Our target is a colicin immunity protein from Enterobacterales: MSIKLIDLTKKLVLSQISASDFEIQFFSLWREESNSGLLSKDSKEISECLYVIFDLAERFTPDTERSDIEIDEITLKKEAKLALEKFKFI

Our starting binder is an antibody Fv, numbered sequentially along each chain: VH: EVQLVQSGAEVKKPGASVKVSCKASGYISSAERMHWVRQAPGQGLEWIGYIPAGLGAATYARKFQGRVTMTADTSTSTVYMELSSLRSEDTAVYYCARYPIPGVDDRAYWGQGTLVTVSS VL: DVQVTQSPSSLSASVGDRVTITCRSSQSLEWPARHIRLSWYLHKPGKAPQLLIYEVSNRASGVPDRFSGSGSGTDFTLTISSLQPEDFATYYCQQSLSGSVTFGQGTKVEIK

The predicted pose of the binder on its target:
Amino acid sequence: MSIKLIDLTKKLVLSQISASDFEIQFFSLWREESNSGLLSKDSKEISECLYVIFDLAERFTPDTERSDIEIDEITLKKEAKLALEKFKFI
Amino acid sequence: EVQLVQSGAEVKKPGASVKVSCKASGYISSAERMHWVRQAPGQGLEWIGYIPAGLGAATYARKFQGRVTMTADTSTSTVYMELSSLRSEDTAVYYCARYPIPGVDDRAYWGQGTLVTVSS
Amino acid sequence: DVQVTQSPSSLSASVGDRVTITCRSSQSLEWPARHIRLSWYLHKPGKAPQLLIYEVSNRASGVPDRFSGSGSGTDFTLTISSLQPEDFATYYCQQSLSGSVTFGQGTKVEIK
């Protein structure tokens, strides 16, 4: 169960880590749980939430010049919070 | 075991719209991205955009922004791509696709393609 | 937008030849802790594209071991160690760094 990825996302939403640190830690942990097979064993609800978070993290950039589909830290935190609320993790 | 089955070929006139469907059989998570790609005669593969089947809005390539709309019907595991204001250069085979998801599913799935012909 | 450019646009080769196709991106595809989202596809007329290599160097299921991928940063390579008759096709690299997808223009591999 990929609860560590959810907990990391909560830290981002609560501003306990920066978006840049979140990005590094999120994808590192994703790789780790992918290699161990943990991601494939998640419940439907956890998996759906994590795909939303993954999509947001992939689109985040710290750069001030962003393409139409890239997002900044404010948007990342806002949308991540909405996803956690939708799936009742917060 | 996932198969993507698309609607049949279409012939349209310039200025019309076309809506292509892509139905998944087997399990696909409602949060997964379904992509649309086309290939015009003599041309390479061109990405149109994707729609996540759950939360999130569709994402469109800049070239298609304003002319394409993607929707999903999770009850039937079907996604749709609608392209409006058709021109002759929109003649192409249109594919739906699900790309590999790191750590979850290392396979790609492609629909059989839908030929859309735009001619006067 | 990230662009990818393939080289060559076409090549002629004989069965048994070693074939190398390169893909160069307009910006680094390397990202901290992310999987590098660079893939290679084979495409024949009248058929859907077939995934060969994902995440730079991982061979897709059922793909023969004569296909290999390598690279980092902005420069990536698909190698066919010994070309077979069924390998005459058009090859595409694909990137998806920030969720958007870009295909290279294609490399047509023709029989000599």

The site is mostly helical. The target offers aromatic side chains, including Phe27, Trp30, Tyr51 and Phe54, alongside the acids Glu23, Asp55, Glu58 and Glu70. However plausible they seem, all structures and binding effects here are computed, not measured. The starting design is our first lead.

Light-chain Ser100 rests against target Ile69. Can the S100F mutant out-bind the current lead? No, it is predicted to tie. Phenylalanine keeps the same partner, while light-chain Ser98 loses its hold on target Glu70.

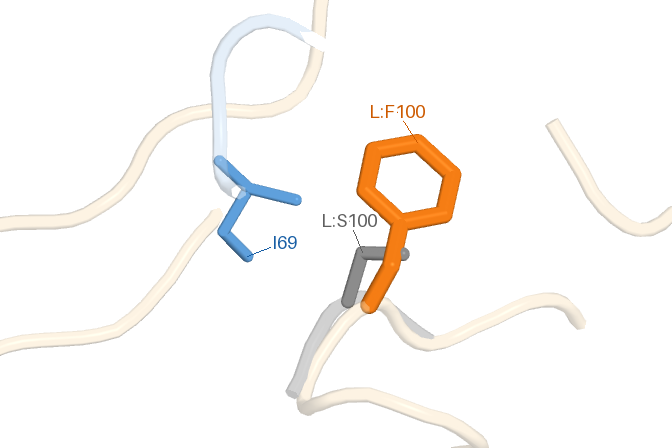
Light-chain S100F beside target Ile69, with the old side chain gray, the new one orange and the target blue. Dashes in these pictures mark polar contacts in a single prediction; a bond that most other predictions lack is treated as absent in the text.

Light-chain Ala33 touches target Ile24 and Phe27, and its backbone hydrogen-bonds to Arg31. Is the A33G mutant going to bind worse? No, about equally, by prediction. Glycine only grazes the target, so those contacts seem dispensable.

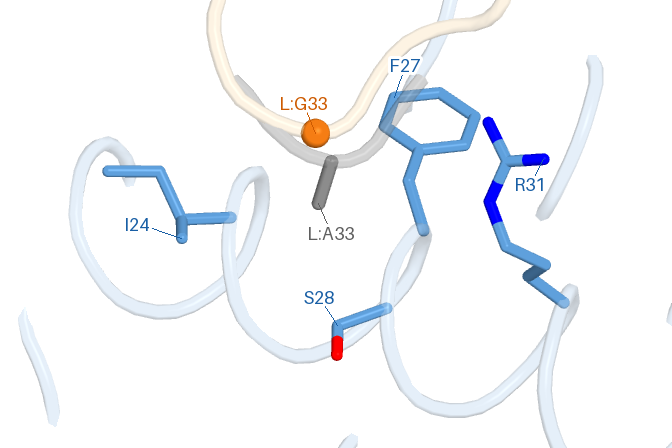
Light-chain A33G with target Ile24, Phe27, Ser28 and Arg31.

Light-chain Gly99 brushes target Glu58 and Ile69. What does G99D do to the interaction? It loosens the modelled interaction. The mutant cannot be placed reliably, so repulsion from the target's acids is only a guess.

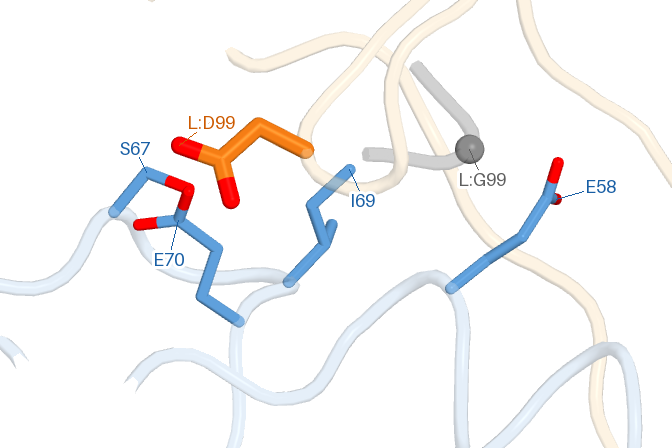
Light-chain G99D, laid onto the earlier pose, with target Glu58, Ser67, Ile69 and Glu70.

Heavy-chain Leu55 lies against target Val52 and Lys86. Can L55H beat the current lead? No, the prediction is a tie. Histidine hardly reaches Lys86, suggesting that the leucine's packing adds little. We still hold the starting design.

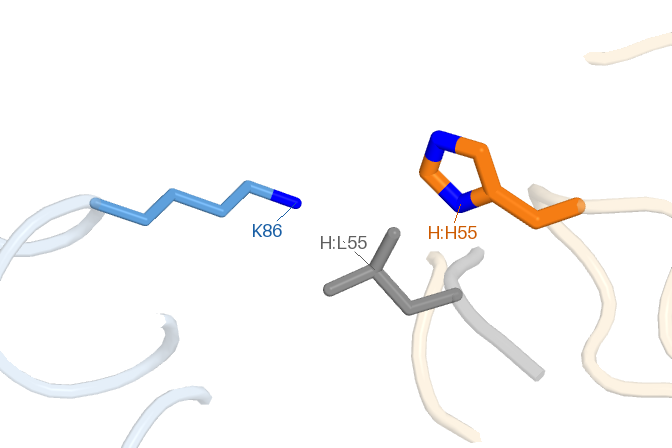
Heavy-chain L55H beside target Lys86.

Light-chain His35, in CDR-L1, leans on target Arg31. Will the H35F mutant bind worse? No, it is predicted to bind far better, and becomes the current lead. Phenylalanine keeps Arg31 and adds target Phe27, Trp30 and Phe54, while heavy-chain Val104 also reaches Trp30. A nonpolar ring probably suits this aromatic cluster better than histidine, whose polar nitrogens are costly to bury.

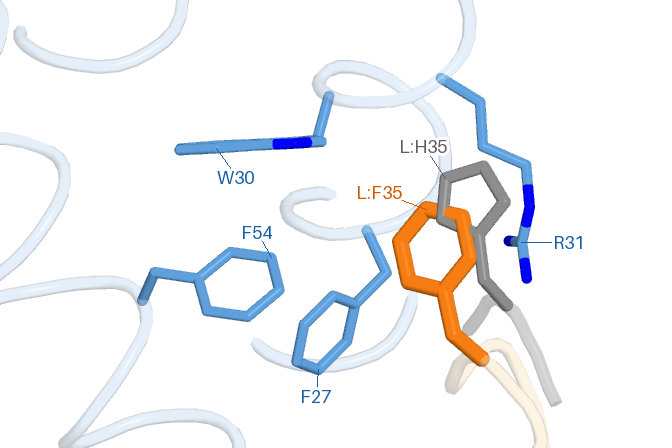
Light-chain H35F among target Phe27, Trp30, Arg31 and Phe54.

Heavy-chain Gly54, in CDR-H2, has no lasting contact with the target. What does G54V do? It tightens the predicted interaction, and we carry it forward. Valine meets target Phe87, and heavy-chain Leu55 gains target Ala83. The likely benefit is covering hydrophobic surface that glycine cannot reach.

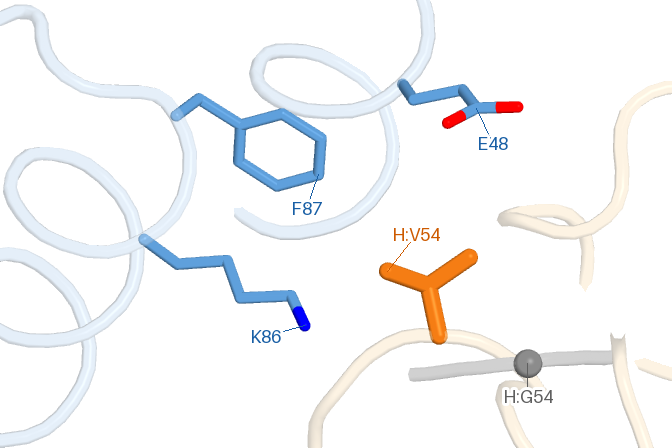
Heavy-chain G54V with target Glu48, Lys86 and Phe87.

Light-chain Arg34 forms a salt bridge with target Glu23, lies against Phe27 and Glu58, and hydrogen-bonds to the backbone of Glu58 and Phe60. Can R34F out-bind the current lead? No, it falls short in the prediction. Only a bond from its own backbone to target Arg31 survives. A ring apparently cannot stand in for arginine's charge and hydrogen-bond donors.

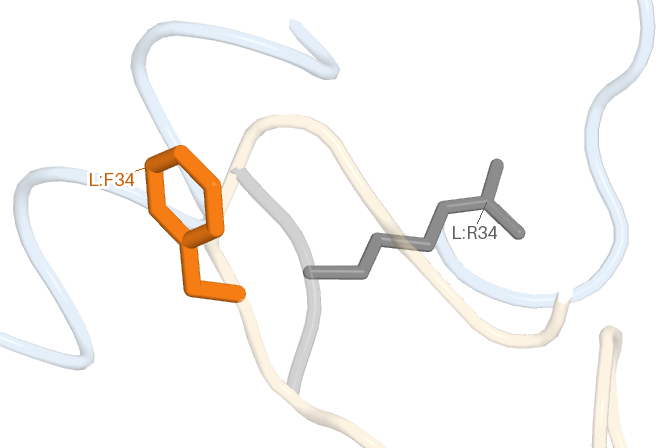
Light-chain R34F, with no target residue near enough to draw.

Light-chain Ser98, in CDR-L3, touches and hydrogen-bonds to target Glu70. Is S98P going to bind worse? Yes, far worse, as modelled. Proline sits against target Glu58 and Arg59 instead, and distant contacts go, including heavy-chain Val54's with target Phe87. Lacking both a hydroxyl and a backbone NH, proline cannot donate the bond, and it may also shift the binder's seating.

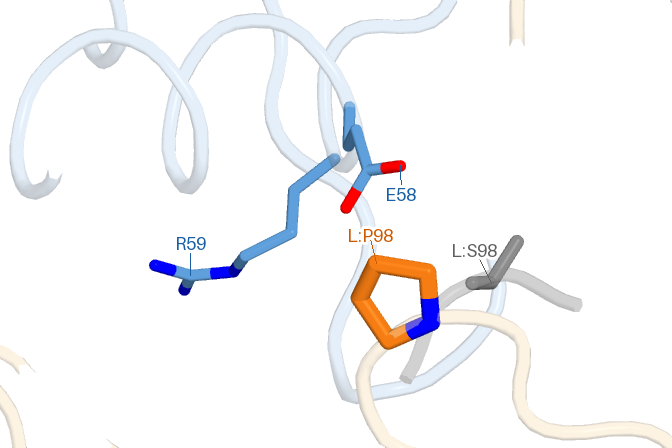
Light-chain S98P with target Glu58 and Arg59.

In the current lead, light-chain Ala33 touches target Ile24 and bonds to Arg31. What does A33G do in this setting? Nothing notable; the predicted interaction holds. Glycine keeps the backbone bond, and the methyl group again seems unimportant.

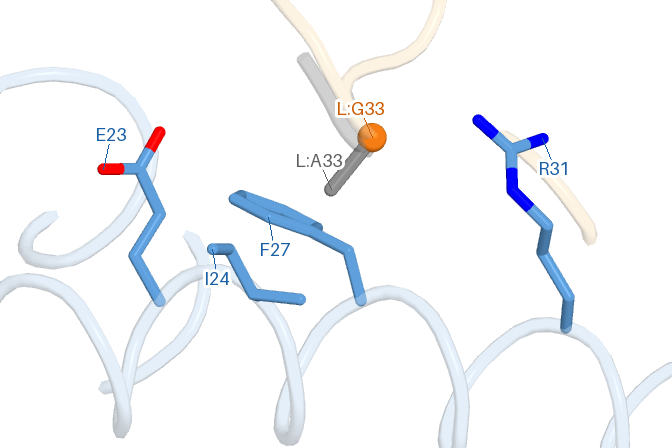
Light-chain A33G with target Glu23, Ile24, Phe27 and Arg31.

Light-chain Arg37 makes a salt bridge with target Glu58. Can the R37H mutant do better? No, its computed binding falls short. Histidine hydrogen-bonds to Glu58, but being mostly neutral it is probably a poorer partner for an acid. Heavy-chain Gly103 also loses its bond to target Ser34.

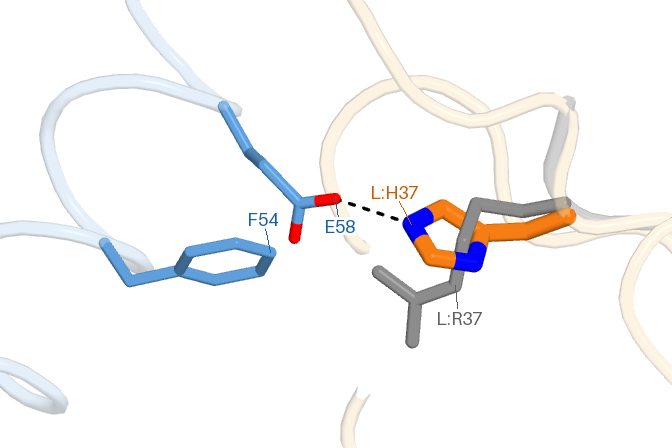
Light-chain R37H beside target Phe54 and Glu58.

Heavy-chain Pro102, in CDR-H3, rests on target Phe54 and bonds through its backbone to Trp30. Will P102V bind worse? Yes, worse, by prediction. Valine keeps both contacts, so they do not explain the result. Heavy-chain Ser30 and light-chain Ser100 lose contacts elsewhere, and perhaps proline's rigidity helps position the binder.

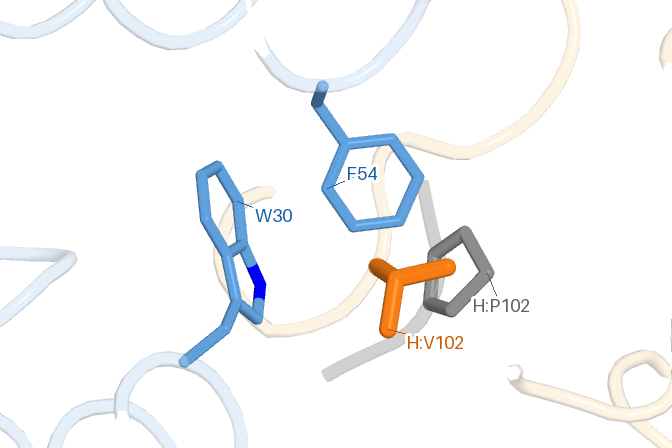
Heavy-chain P102V beside target Trp30 and Phe54.

Return to light-chain Arg34, with its salt bridge to target Glu23 and its bonds to the target's backbone. What does R34G do? It loosens the modelled interaction. Glycine retains just the backbone bond to target Arg31, and light-chain Phe35 slips off target Trp30 and Phe54. Since neither a large nor a tiny replacement serves, arginine's chemistry seems to be what counts.

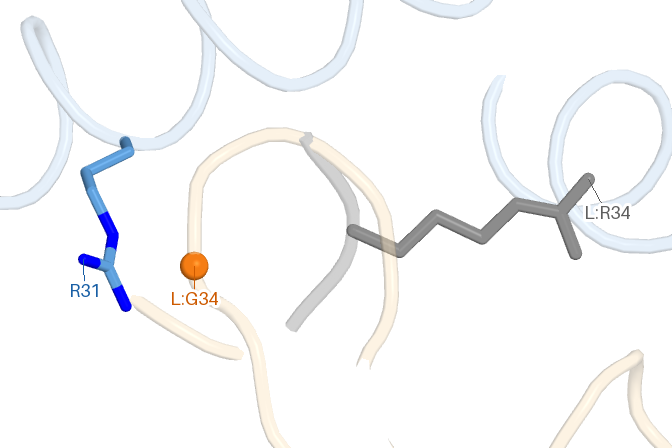
Light-chain R34G beside target Arg31.

Heavy-chain Pro52, in CDR-H2, makes no consistent contact with the target. Can P52I out-bind the current lead? Yes, it can, by a wide predicted margin, and we keep the change. Isoleucine presses against target Asp55, and heavy-chain Val104 gains target Leu39, though that contact also appears in poorer mutants. The branched side chain may fill a gap, or removing proline may let the loop settle.

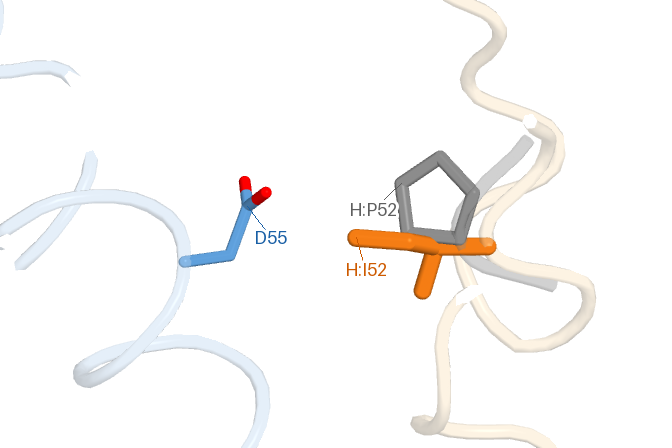
Heavy-chain P52I beside target Asp55.

Light-chain Trp31 hydrogen-bonds to target Glu23. Is W31F going to bind worse? No, it is expected to bind about equally. Phenylalanine cannot make the bond and only skims Glu23, so that bond appears to be worth little.

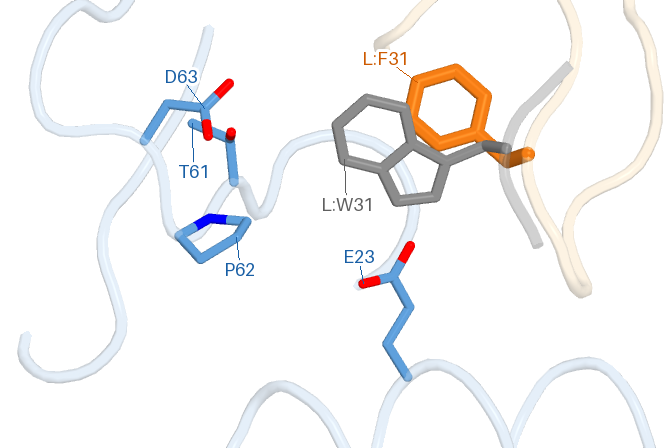
Light-chain W31F with target Glu23, Thr61, Pro62 and Asp63.

Heavy-chain Ile52 now sits against target Asp55. What does I52D do to the interaction? It loosens it greatly in the prediction. The change puts one carboxylate next to another, most likely trading useful packing for repulsion.

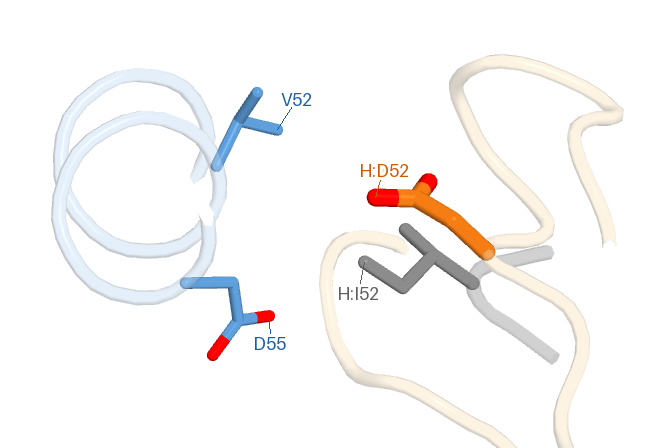
Heavy-chain I52D with target Val52 and Asp55.

Light-chain Leu97 makes only glancing contact with target Glu58. Can L97T beat the current lead? No, they tie in computed binding. Threonine is just as peripheral, which probably explains the indifference.

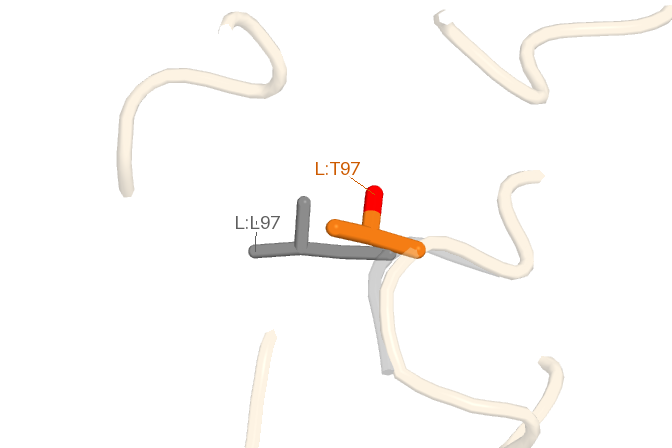
Light-chain L97T, with no target residue near enough to draw.

Light-chain Ser98 still hydrogen-bonds to target Glu70. Will S98P bind worse when made in the current lead? Yes, it is predicted to be worse. This time proline stays against Glu70, but without the hydrogen bond. That loss is common to both proline mutants, making it a likely cause.

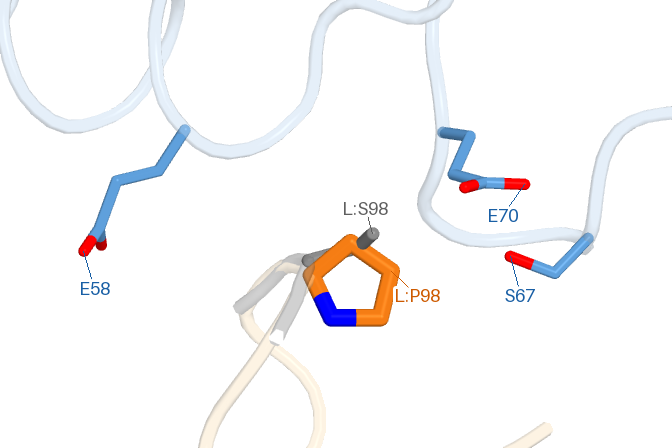
Light-chain S98P with target Glu58, Ser67 and Glu70.

Light-chain Gly99 now just brushes target Ile69. What does G99D do here? It sharply loosens the predicted interaction. Aspartate gains packing and a salt bridge with target Arg59, but lies close to target Asp55 and Glu58. Their repulsion appears to outweigh the new pairing.

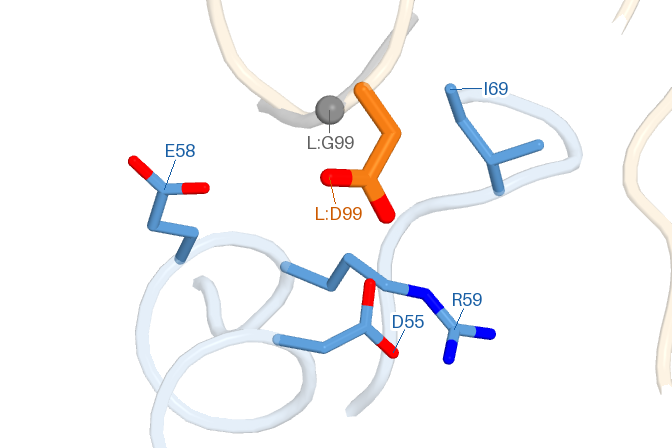
Light-chain G99D among target Asp55, Glu58, Arg59 and Ile69.

The best design overall combines light-chain H35F with heavy-chain G54V and P52I. Its interface is modelled with confidence, and it is predicted to bind far better than the start.

Here is its sequence: VH: EVQLVQSGAEVKKPGASVKVSCKASGYISSAERMHWVRQAPGQGLEWIGYIIAVLGAATYARKFQGRVTMTADTSTSTVYMELSSLRSEDTAVYYCARYPIPGVDDRAYWGQGTLVTVSS VL: DVQVTQSPSSLSASVGDRVTITCRSSQSLEWPARFIRLSWYLHKPGKAPQLLIYEVSNRASGVPDRFSGSGSGTDFTLTISSLQPEDFATYYCQQSLSGSVTFGQGTKVEIK

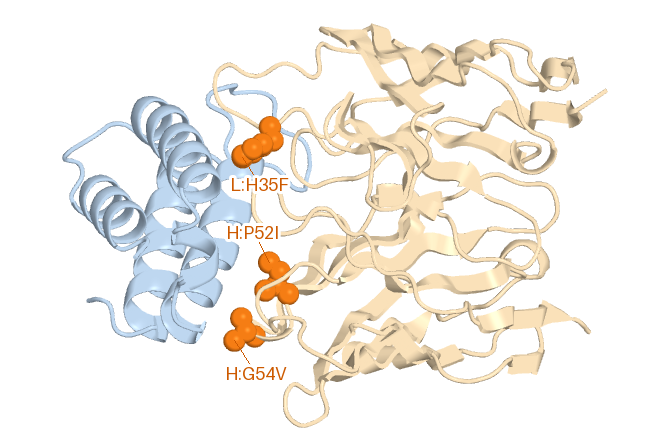
The final complex, with the target pale blue, the binder pale orange and the changed side chains as orange spheres.

So what does this target want from a binder? The predictions favor well-placed nonpolar side chains: phenylalanine at light-chain 35 against the target's Phe27, Trp30 and Phe54, isoleucine at heavy-chain 52 against its Asp55, and valine at heavy-chain 54 against its Phe87. They also favor partners for the target's acids, namely light-chain Arg34 for Glu23, light-chain Arg37 for Glu58 and a hydrogen-bond donor such as light-chain Ser98 for Glu70. Heavy-chain Arg33 pairs with target Asp55 and Glu58 too, though no mutant tests it, and at heavy-chain 102 proline is preferred to valine.

Light-chain 31, 33, 97 and 100 and heavy-chain 55 tolerate the changes tried. What the predictions disfavor is giving up either of those light-chain arginines, putting proline at light-chain 98, or bringing a negative charge near target Asp55 and Glu58 from heavy-chain 52 or light-chain 99.